Engineer: A methionine sits on a helix at the heart of this site on TAC, a phage tail assembly chaperone from the Terrabacteria group.

The target: MINDIRPKTITINLDRERHLKFDLNAFAELEEIYGDFETAMNEMTKGSIKAVRAILWAGLVHEDDSLTIKQVGSMTDMSNISYVVETISKAISEAMPKVDEKNA

The starting minibinder: SEEEAYFTELKRYLFRNFAYAFRLVQKALRKSGDAEELRELFSRFTADFREFRKSPDLDPEERMKLFRKIDREAREIERKVEKLRQ

Predicted complex (target, then binder):
């Protein structure tokens, strides 16, 4: 049997090297803010900087629970927003468990 | 129930597709200024997935119809993104 794969972290360089992790807690935080995580992700797709900050924060809180969304916002600007969006998207995509026929 | 377990697995499948489509859309939007159709498609996909996730009491047959619709929307997103890359 394949051993348990712990959720991957994805490196993101902001004010310093940090590590994104989108676990159940991260999605729960987004659900609390937006009512559901799909809405947060759709708002980011629509260009919402507020959504980018919230999603980025949710992915960082596992490593530094003292961070606020405002502080995370100060780490992002127009010069790095594309990099931030890409890295968030990668981290969320890689957070998903493998599709496995044996789950049934 | 066995039915509940089955739809839980379908939700997992769709969530992976949603996360994957999200990444594809973000990459495509970075490259193309003419992506309004893609945003609208992703928004519809989001709404339908949300409905599937939050409607456990929907008739199983209707729920499967919604699942197939969402799956088709995911494939449409993939095709549109691929077209923009060419």
């Amino acid at each position: 049997m394949i051993n348990d794969i712990r959720p991957k972290t994805i490196t993101i360089n902001l004010d310093r090297e940090r590590h994104l992790k989108f676990d159940l807690n991260a999605f729960a935080e987004l659900e609390e803010i937006y009512g559901d995580f799909e809405t947060a992700m759709n708002e980011m797709t629509k260009g919402s900087i507020k959504a980018v900050r919230a999603i980025l924060w949710a992915g960082l809180v596992h490593e530094d629970d003292s961070l606020t969304i405002k502080q995370v916002g100060s780490m992002t600007d127009m010069s790095n927003i594309s990099y931030v969006v890409e890295t968030i998207s990668k981290a969320i995509s890689e957070a998903m468990p493998k599709v496995d026929e044996k789950n049934a | 129930s066995e039915e509940e377990a089955y739809f839980t697995e379908l939700k997992r499948y769709l969530f992976r597709n949603f996360a994957y489509a999200f990444r594809l859309v973000q990459k495509a939007l970075r490259k193309s200024g003419d992506a309004e159709e893609l945003r609208e498609l992703f928004s519809r996909f989001t709404a339908d997935f949300r409905e599937f996730r939050k409607s456990p009491d929907l008739d199983p047959e209707e729920r499967m119809k919604l699942f197939r619709k969402i799956d088709r929307e995911a494939r449409e997103i993939e095709r549109k993104v691929e077209k923009l890359r060419q």

Analyst: That is the target's Met41, which faces the binder's first helix. Every structure and outcome here is computed, and none is measured. Substituted residues are always the binder's, and the partners they touch are the target's.

Engineer: The first trial puts aspartate in place of Phe18, valine in place of Ala19, tyrosine in place of Phe22 and glutamate in place of Arg23. What happens?

Analyst: Phe18 touches Glu38 and Met41; Ala19, Ile92 and Met96; Phe22, Met41, Met44, Ser89 and Ile92. Arg23 forms a salt bridge with Glu86. Predicted affinity is far lower, with no reliable pose. Both new acids may be repelled by target glutamates.

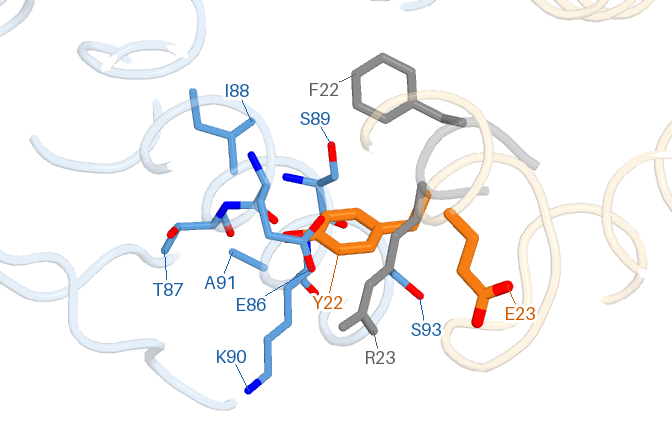
Tyr22 and Glu23 overlaid on the earlier pose near Glu86 and Ser89, with old side chains gray, new ones orange and target residues blue. Dashes in these pictures mark polar contacts in a single prediction; some don't hold up in repeat predictions, and the text doesn't count them.

Engineer: What about lysine in place of Arg16, leucine in place of Arg23 and phenylalanine in place of Val25?

Analyst: Arg16 lies along Met96 to Val99, Arg23 pairs with Glu86, and Val25 grazes Thr45. The variant is predicted to bind more weakly, its placement uncertain. Leucine cannot keep the salt bridge, which may contribute.

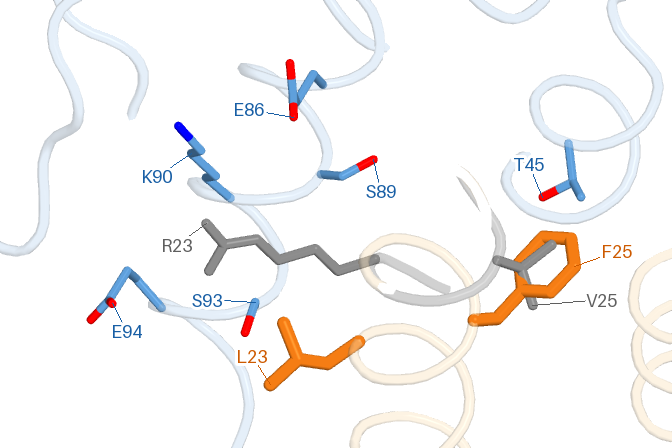
Leu23 and Phe25 with the target's Thr45, Glu86 and Ser89.

Engineer: And phenylalanine in place of Val25 alone?

Analyst: Valine only brushes Thr45, yet this is computed to be highly unfavorable. No dependable pose emerges; perhaps the ring is too bulky.

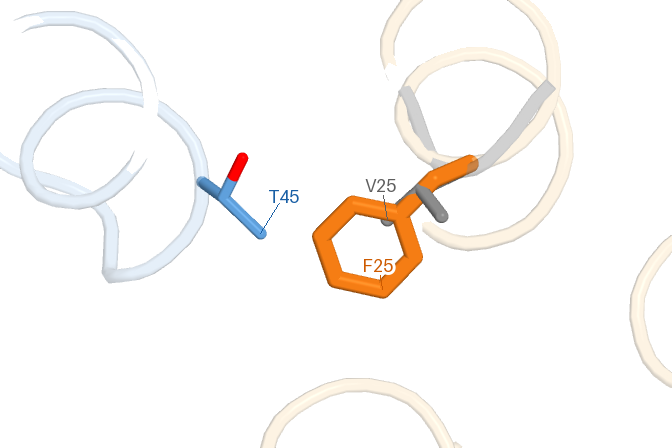
Phe25 overlaid on the earlier pose beside the target's Thr45.

Engineer: On the second helix, alanine in place of Arg39?

Analyst: Arg39 hydrogen-bonds to the backbone of Thr45. Alanine is predicted to destabilize the complex, leaving the pose in doubt. Its methyl group cannot make that bond, a likely cause.

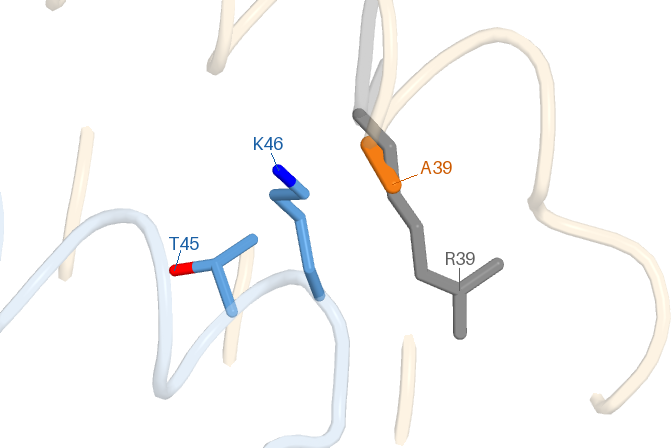
Ala39 with the target's Thr45 and Lys46.

Engineer: Asparagine in place of Tyr20, tyrosine in place of Phe22 and isoleucine in place of Arg53?

Analyst: Tyr20 skims Ser93, Phe22 nestles against both Met41 and Met44, and Arg53 touches Phe37 and pairs with Glu38. Predicted binding is much weaker, without a trustworthy pose. A buried hydroxyl or the lost charge pair could be responsible.

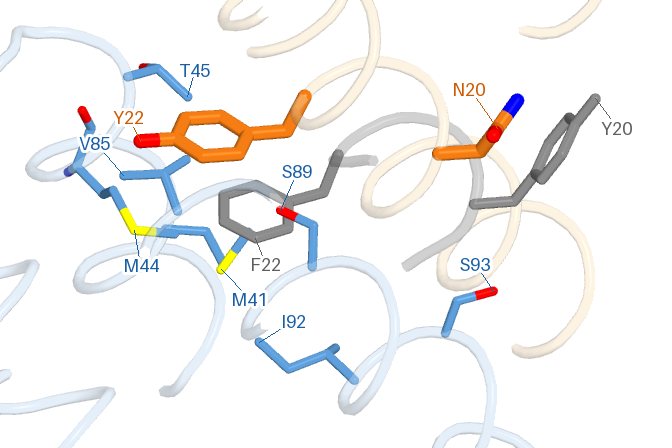
Tyr22 and Asn20 with the target's Met41, Met44 and Ser93.

Engineer: Phenylalanine in place of Tyr20, aspartate in place of Phe22 and tyrosine in place of Lys54?

Analyst: Tyr20 has its light contact and Phe22 its hydrophobic patch, while Lys54 bonds to Asp36 and the Gly35 backbone. The set is computed to be very unfavorable, with no clear docking. I suspect the charge among methionines, though nothing isolates it.

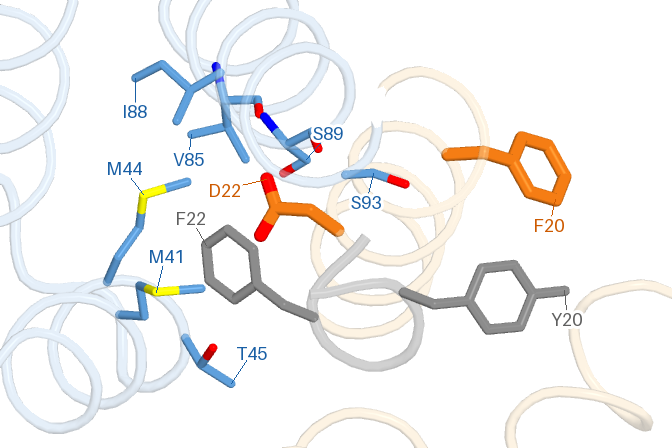
Asp22 and Phe20 overlaid on the earlier pose near the target's Met41, Met44 and Ser93.

Engineer: Isoleucine in place of Val25?

Analyst: Valine sits at the edge of Thr45. Predicted affinity is about the same, so the starting design remains the running best. Isoleucine touches Thr45 just as lightly, and the binder's Leu29 loses its contact there. One extra carbon seems tolerable where a ring is not.

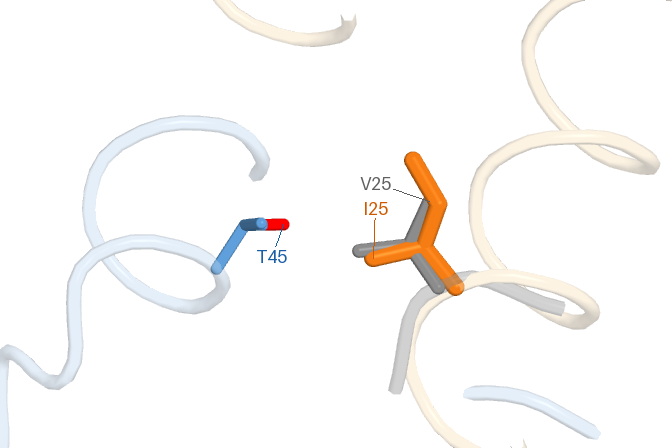
Ile25 beside the target's Thr45.

Engineer: Asparagine in place of Phe18?

Analyst: The ring rests on Glu38 and Met41. Asparagine is predicted to destabilize the complex greatly, and no pose is convincing. A small polar amide probably covers the methionine poorly.

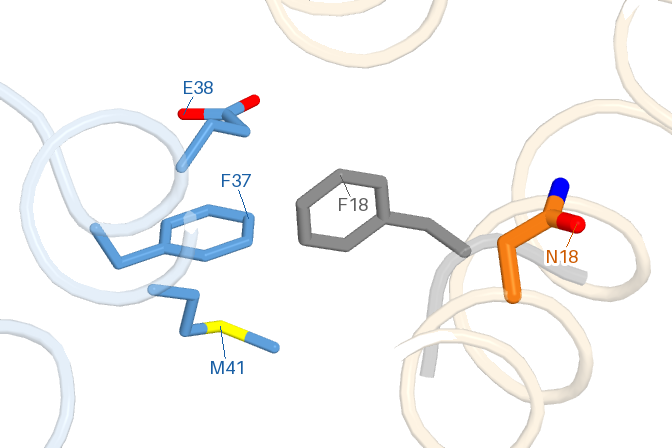
Asn18 overlaid on the earlier pose near the target's Glu38 and Met41.

Engineer: Does glutamate in place of Phe18 differ?

Analyst: It removes the same ring from Glu38 and Met41, and predicted affinity is again far lower, the pose unresolved. Its charge would sit beside Glu38, but neutral asparagine's result suggests that losing hydrophobic cover is enough.

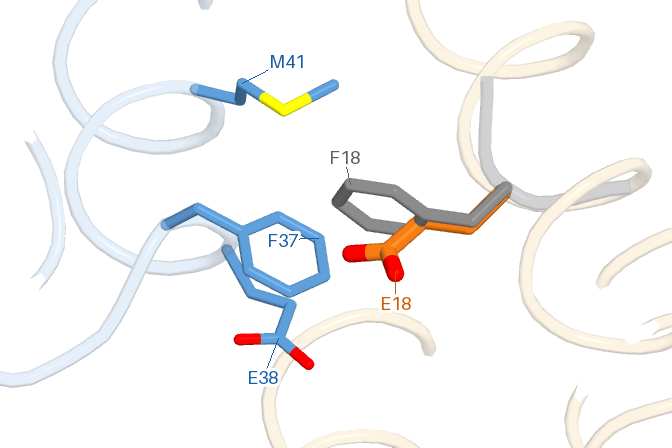
Glu18 overlaid on the earlier pose near the target's Glu38 and Met41.

Engineer: Arginine in place of Gln26?

Analyst: Gln26 fits against Met44, Val85 and Ser89 and hydrogen-bonds to Thr45. With arginine, the design is predicted to bind far more weakly and lacks a reliable placement. A long, charged side chain may not suit this partly nonpolar spot.

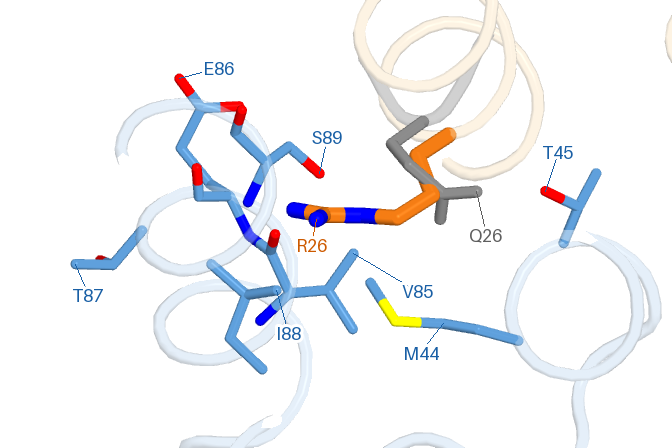
Arg26 overlaid on the earlier pose near the target's Met44, Thr45 and Val85.

Engineer: Isoleucine in place of Phe49?

Analyst: Phe49 leans on Glu38. The substitution is computed to be roughly neutral and is not kept. Isoleucine hardly reaches Glu38, and the binder's Arg23 and Lys54 lose their contacts with Ser93 and Gly35, respectively. The ring appears dispensable.

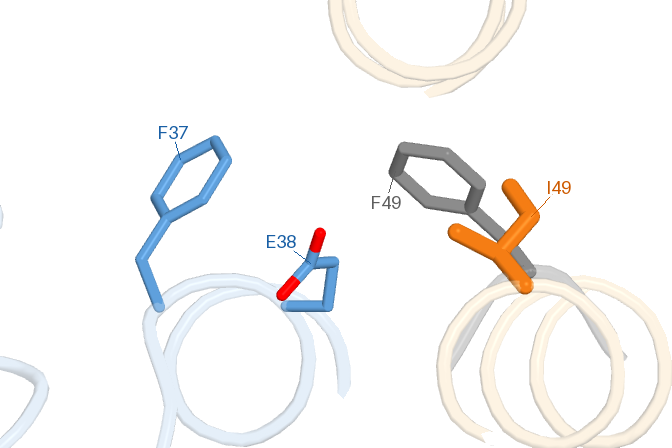
Ile49 with the target's Phe37 and Glu38.

Engineer: Asparagine in place of Phe18, tryptophan in place of Ala19 and valine in place of Arg23?

Analyst: Phe18 covers Met41, Ala19 tucks against Ile92 and Met96, and Arg23 reaches Glu86. Predicted affinity falls sharply, with no credible pose. Asn18 alone does as much, so this says little about the other two.

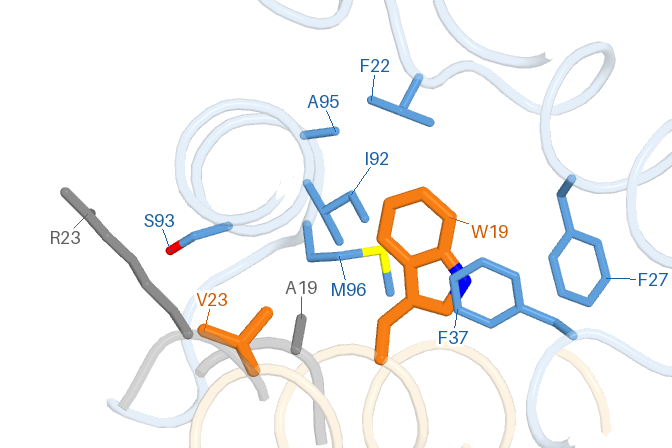
Trp19 and Val23 with the target's Ile92, Ser93 and Met96.

Engineer: Glutamine in place of Arg12, tyrosine in place of Phe15 and serine in place of Phe22?

Analyst: Arg12 has no steady partner, Phe15 meets Phe27, Phe37 and Met96, and Phe22 spans Met41 to Ile92. Together they are computed to be unfavorable, and the docking is uncertain. Serine may leave the hydrophobic patch uncovered.

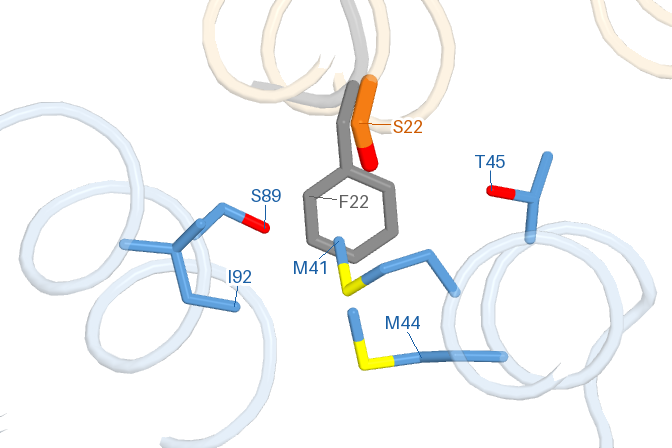
Ser22 with the target's Met41, Met44 and Ile92.

Engineer: Methionine in place of Arg50?

Analyst: Arg50 forms a salt bridge with Asp36. Methionine is predicted to destabilize the complex severely, with no settled pose. It offers length without charge, so the charge probably matters.

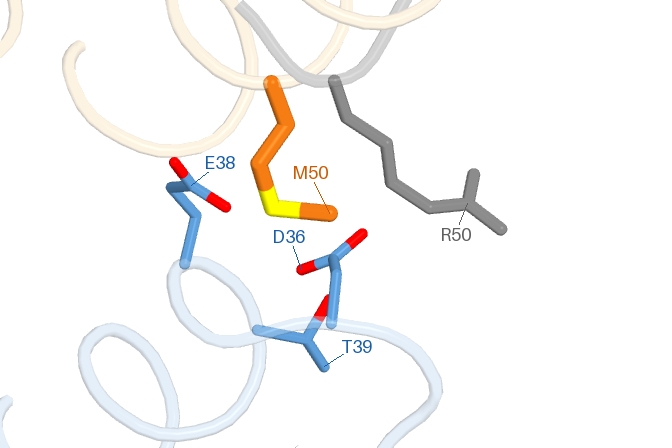
Met50 with the target's Asp36, Glu38 and Thr39.

Engineer: Leucine in place of Phe18?

Analyst: The contacts at stake are again Glu38 and Met41. This design is predicted to bind much more tightly and becomes the running best. Leucine keeps both contacts. The binder's Phe42 now reaches Met41 and its Arg50 reaches Glu38, though its Leu29 leaves Thr45. A smaller, still hydrophobic side chain may let the second helix settle closer.

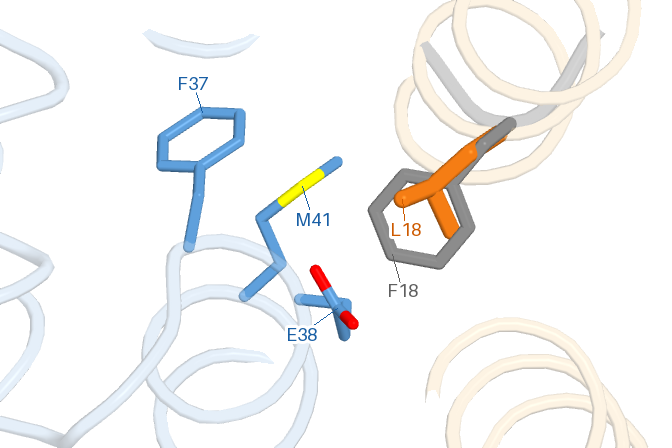
Leu18 with the target's Phe37, Glu38 and Met41.

Engineer: On that design, isoleucine in place of Gln26, arginine in place of Lys31 and lysine in place of Arg53?

Analyst: Gln26 hydrogen-bonds to Thr45 beside Met44 and Val85, Lys31 has no steady partner, and Arg53 pairs with Glu38. Predicted affinity is higher, and all three carry forward. Ile26 rests on Thr45, Val85 and Ser89, Arg31 stays unengaged, and Lys53 keeps the salt bridge. The binder's Phe22 and Val25 gain packing on Thr45, while its Lys54 loses the Asp36 bridge. Better nonpolar packing is plausible, but no substitution is isolated.

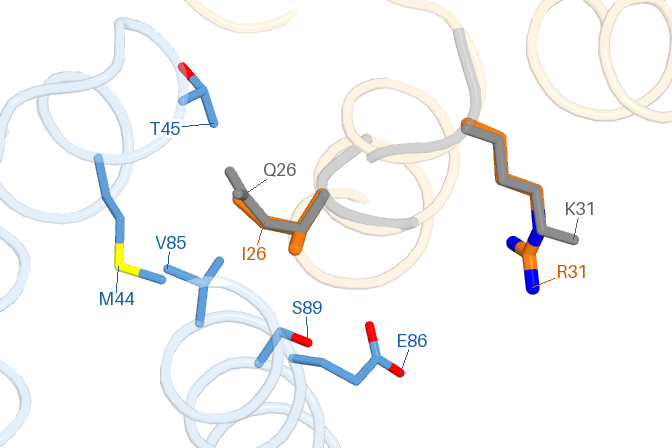
Ile26 and Arg31 with the target's Thr45, Val85 and Ser89.

Engineer: Glutamine in place of Leu18, leucine in place of Ile26 and glycine in place of Ser43?

Analyst: Leu18 touches Glu38 and Met41, Ile26 sits between Thr45 and Val85, and Ser43 hydrogen-bonds to Asn42. The combination is computed to be strongly unfavorable, its pose doubtful. Gln18 fits the pattern of polar residues there, though glycine could also loosen the helix.

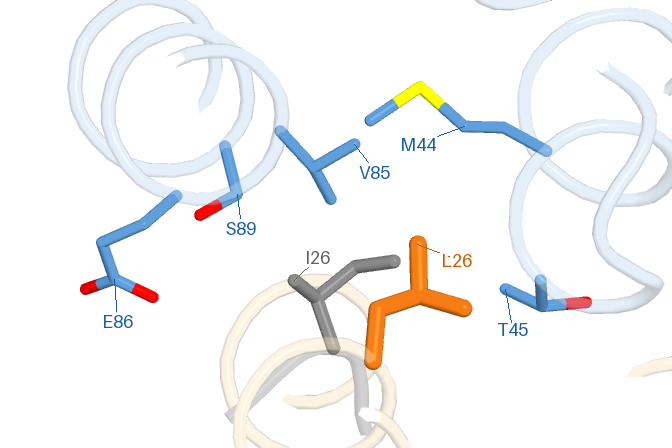
Leu26 overlaid on the earlier pose near the target's Thr45, Val85 and Ser89.

Engineer: Methionine in place of Phe15, histidine in place of Arg23, asparagine in place of Arg30 and valine in place of Ile70?

Analyst: Phe15 touches Phe27, Phe37 and Met96, both arginines pair with Glu86, and Ile70 makes no steady contact. The set is predicted to stabilize the complex, giving a new running best. Met15 retains Phe37 and Met96. His23 hydrogen-bonds to Ser89 and the Lys90 backbone, Asn30 to the Ser82 backbone, and Val70 remains unengaged. The binder's Arg16 gains a bond to the Pro97 backbone. These bonds may outweigh the lost salt bridges, but the credit cannot be divided.

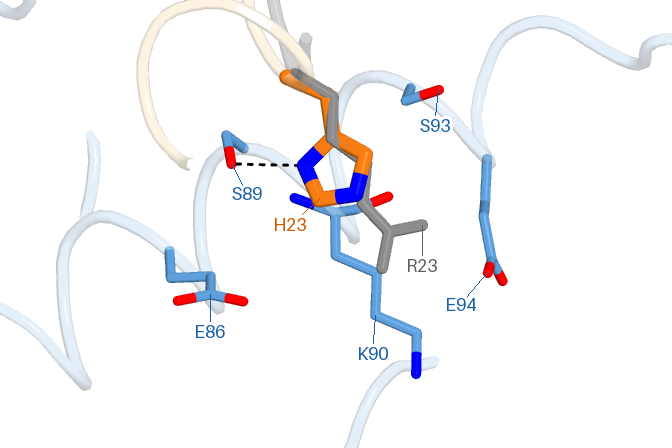
His23 with the target's Glu86, Ser89, Lys90 and Ser93.

Engineer: Proline in place of His23, glutamine in place of Lys27 and glutamine in place of Asn30?

Analyst: His23 bonds to Ser89 and Lys90, Lys27 lies against Glu86, and Asn30 bonds to Ser82. Predicted affinity is much lower. Pro23 touches Ser89 and Ser93 without those hydrogen bonds, Gln27 only grazes Glu86, and Gln30 keeps the Ser82 bond. The binder's Ala19 also leaves Ile92. Proline probably distorts the helix.

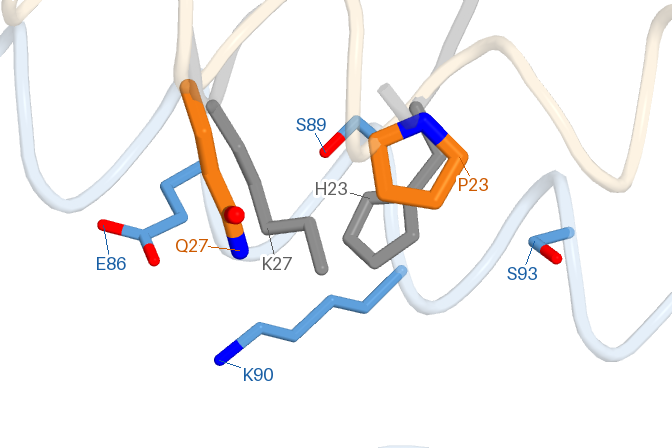
Pro23 and Gln27 with the target's Glu86, Ser89 and Ser93.

Engineer: Which design is best overall?

Analyst: The one with Met15, Leu18, His23, Ile26, Asn30, Arg31, Lys53 and Val70. Its modelled interface is confident, and it is predicted to bind far more tightly than the start.

Its sequence: SEEEAYFTELKRYLMRNLAYAFHLVIKALNRSGDAEELRELFSRFTADFREFKKSPDLDPEERMKLFRKVDREAREIERKVEKLRQ

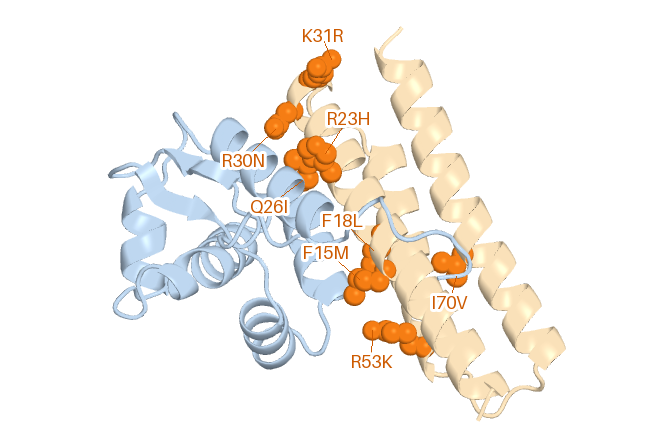
The final complex, target pale blue and binder pale orange, with side chains that differ from the start as orange spheres.

Engineer: What does this target want from a binder?

Analyst: The predictions favor a hydrophobic stripe on the binder's first helix. Met15 and Ala19 face the target's Met96, Leu18 covers Met41, and Phe22 and Ile26 fill the stretch around Met44 and Val85. Leucine at position 18 is the clearest single gain; support for Phe22 and Ile26 comes from combined substitutions.

Around that stripe, they favor hydrogen bonds from the binder's Arg39 to the target's Thr45 and, less certainly, from His23 to Ser89 and Asn30 to Ser82. Positive side chains at binder positions 50 and 53 suit the target's Asp36 and Glu38.

They disfavor polar residues at binder position 18, phenylalanine at 25, arginine at 26, and removing Arg39 or Arg50, and probably also polar groups at 22 and proline within the first helix.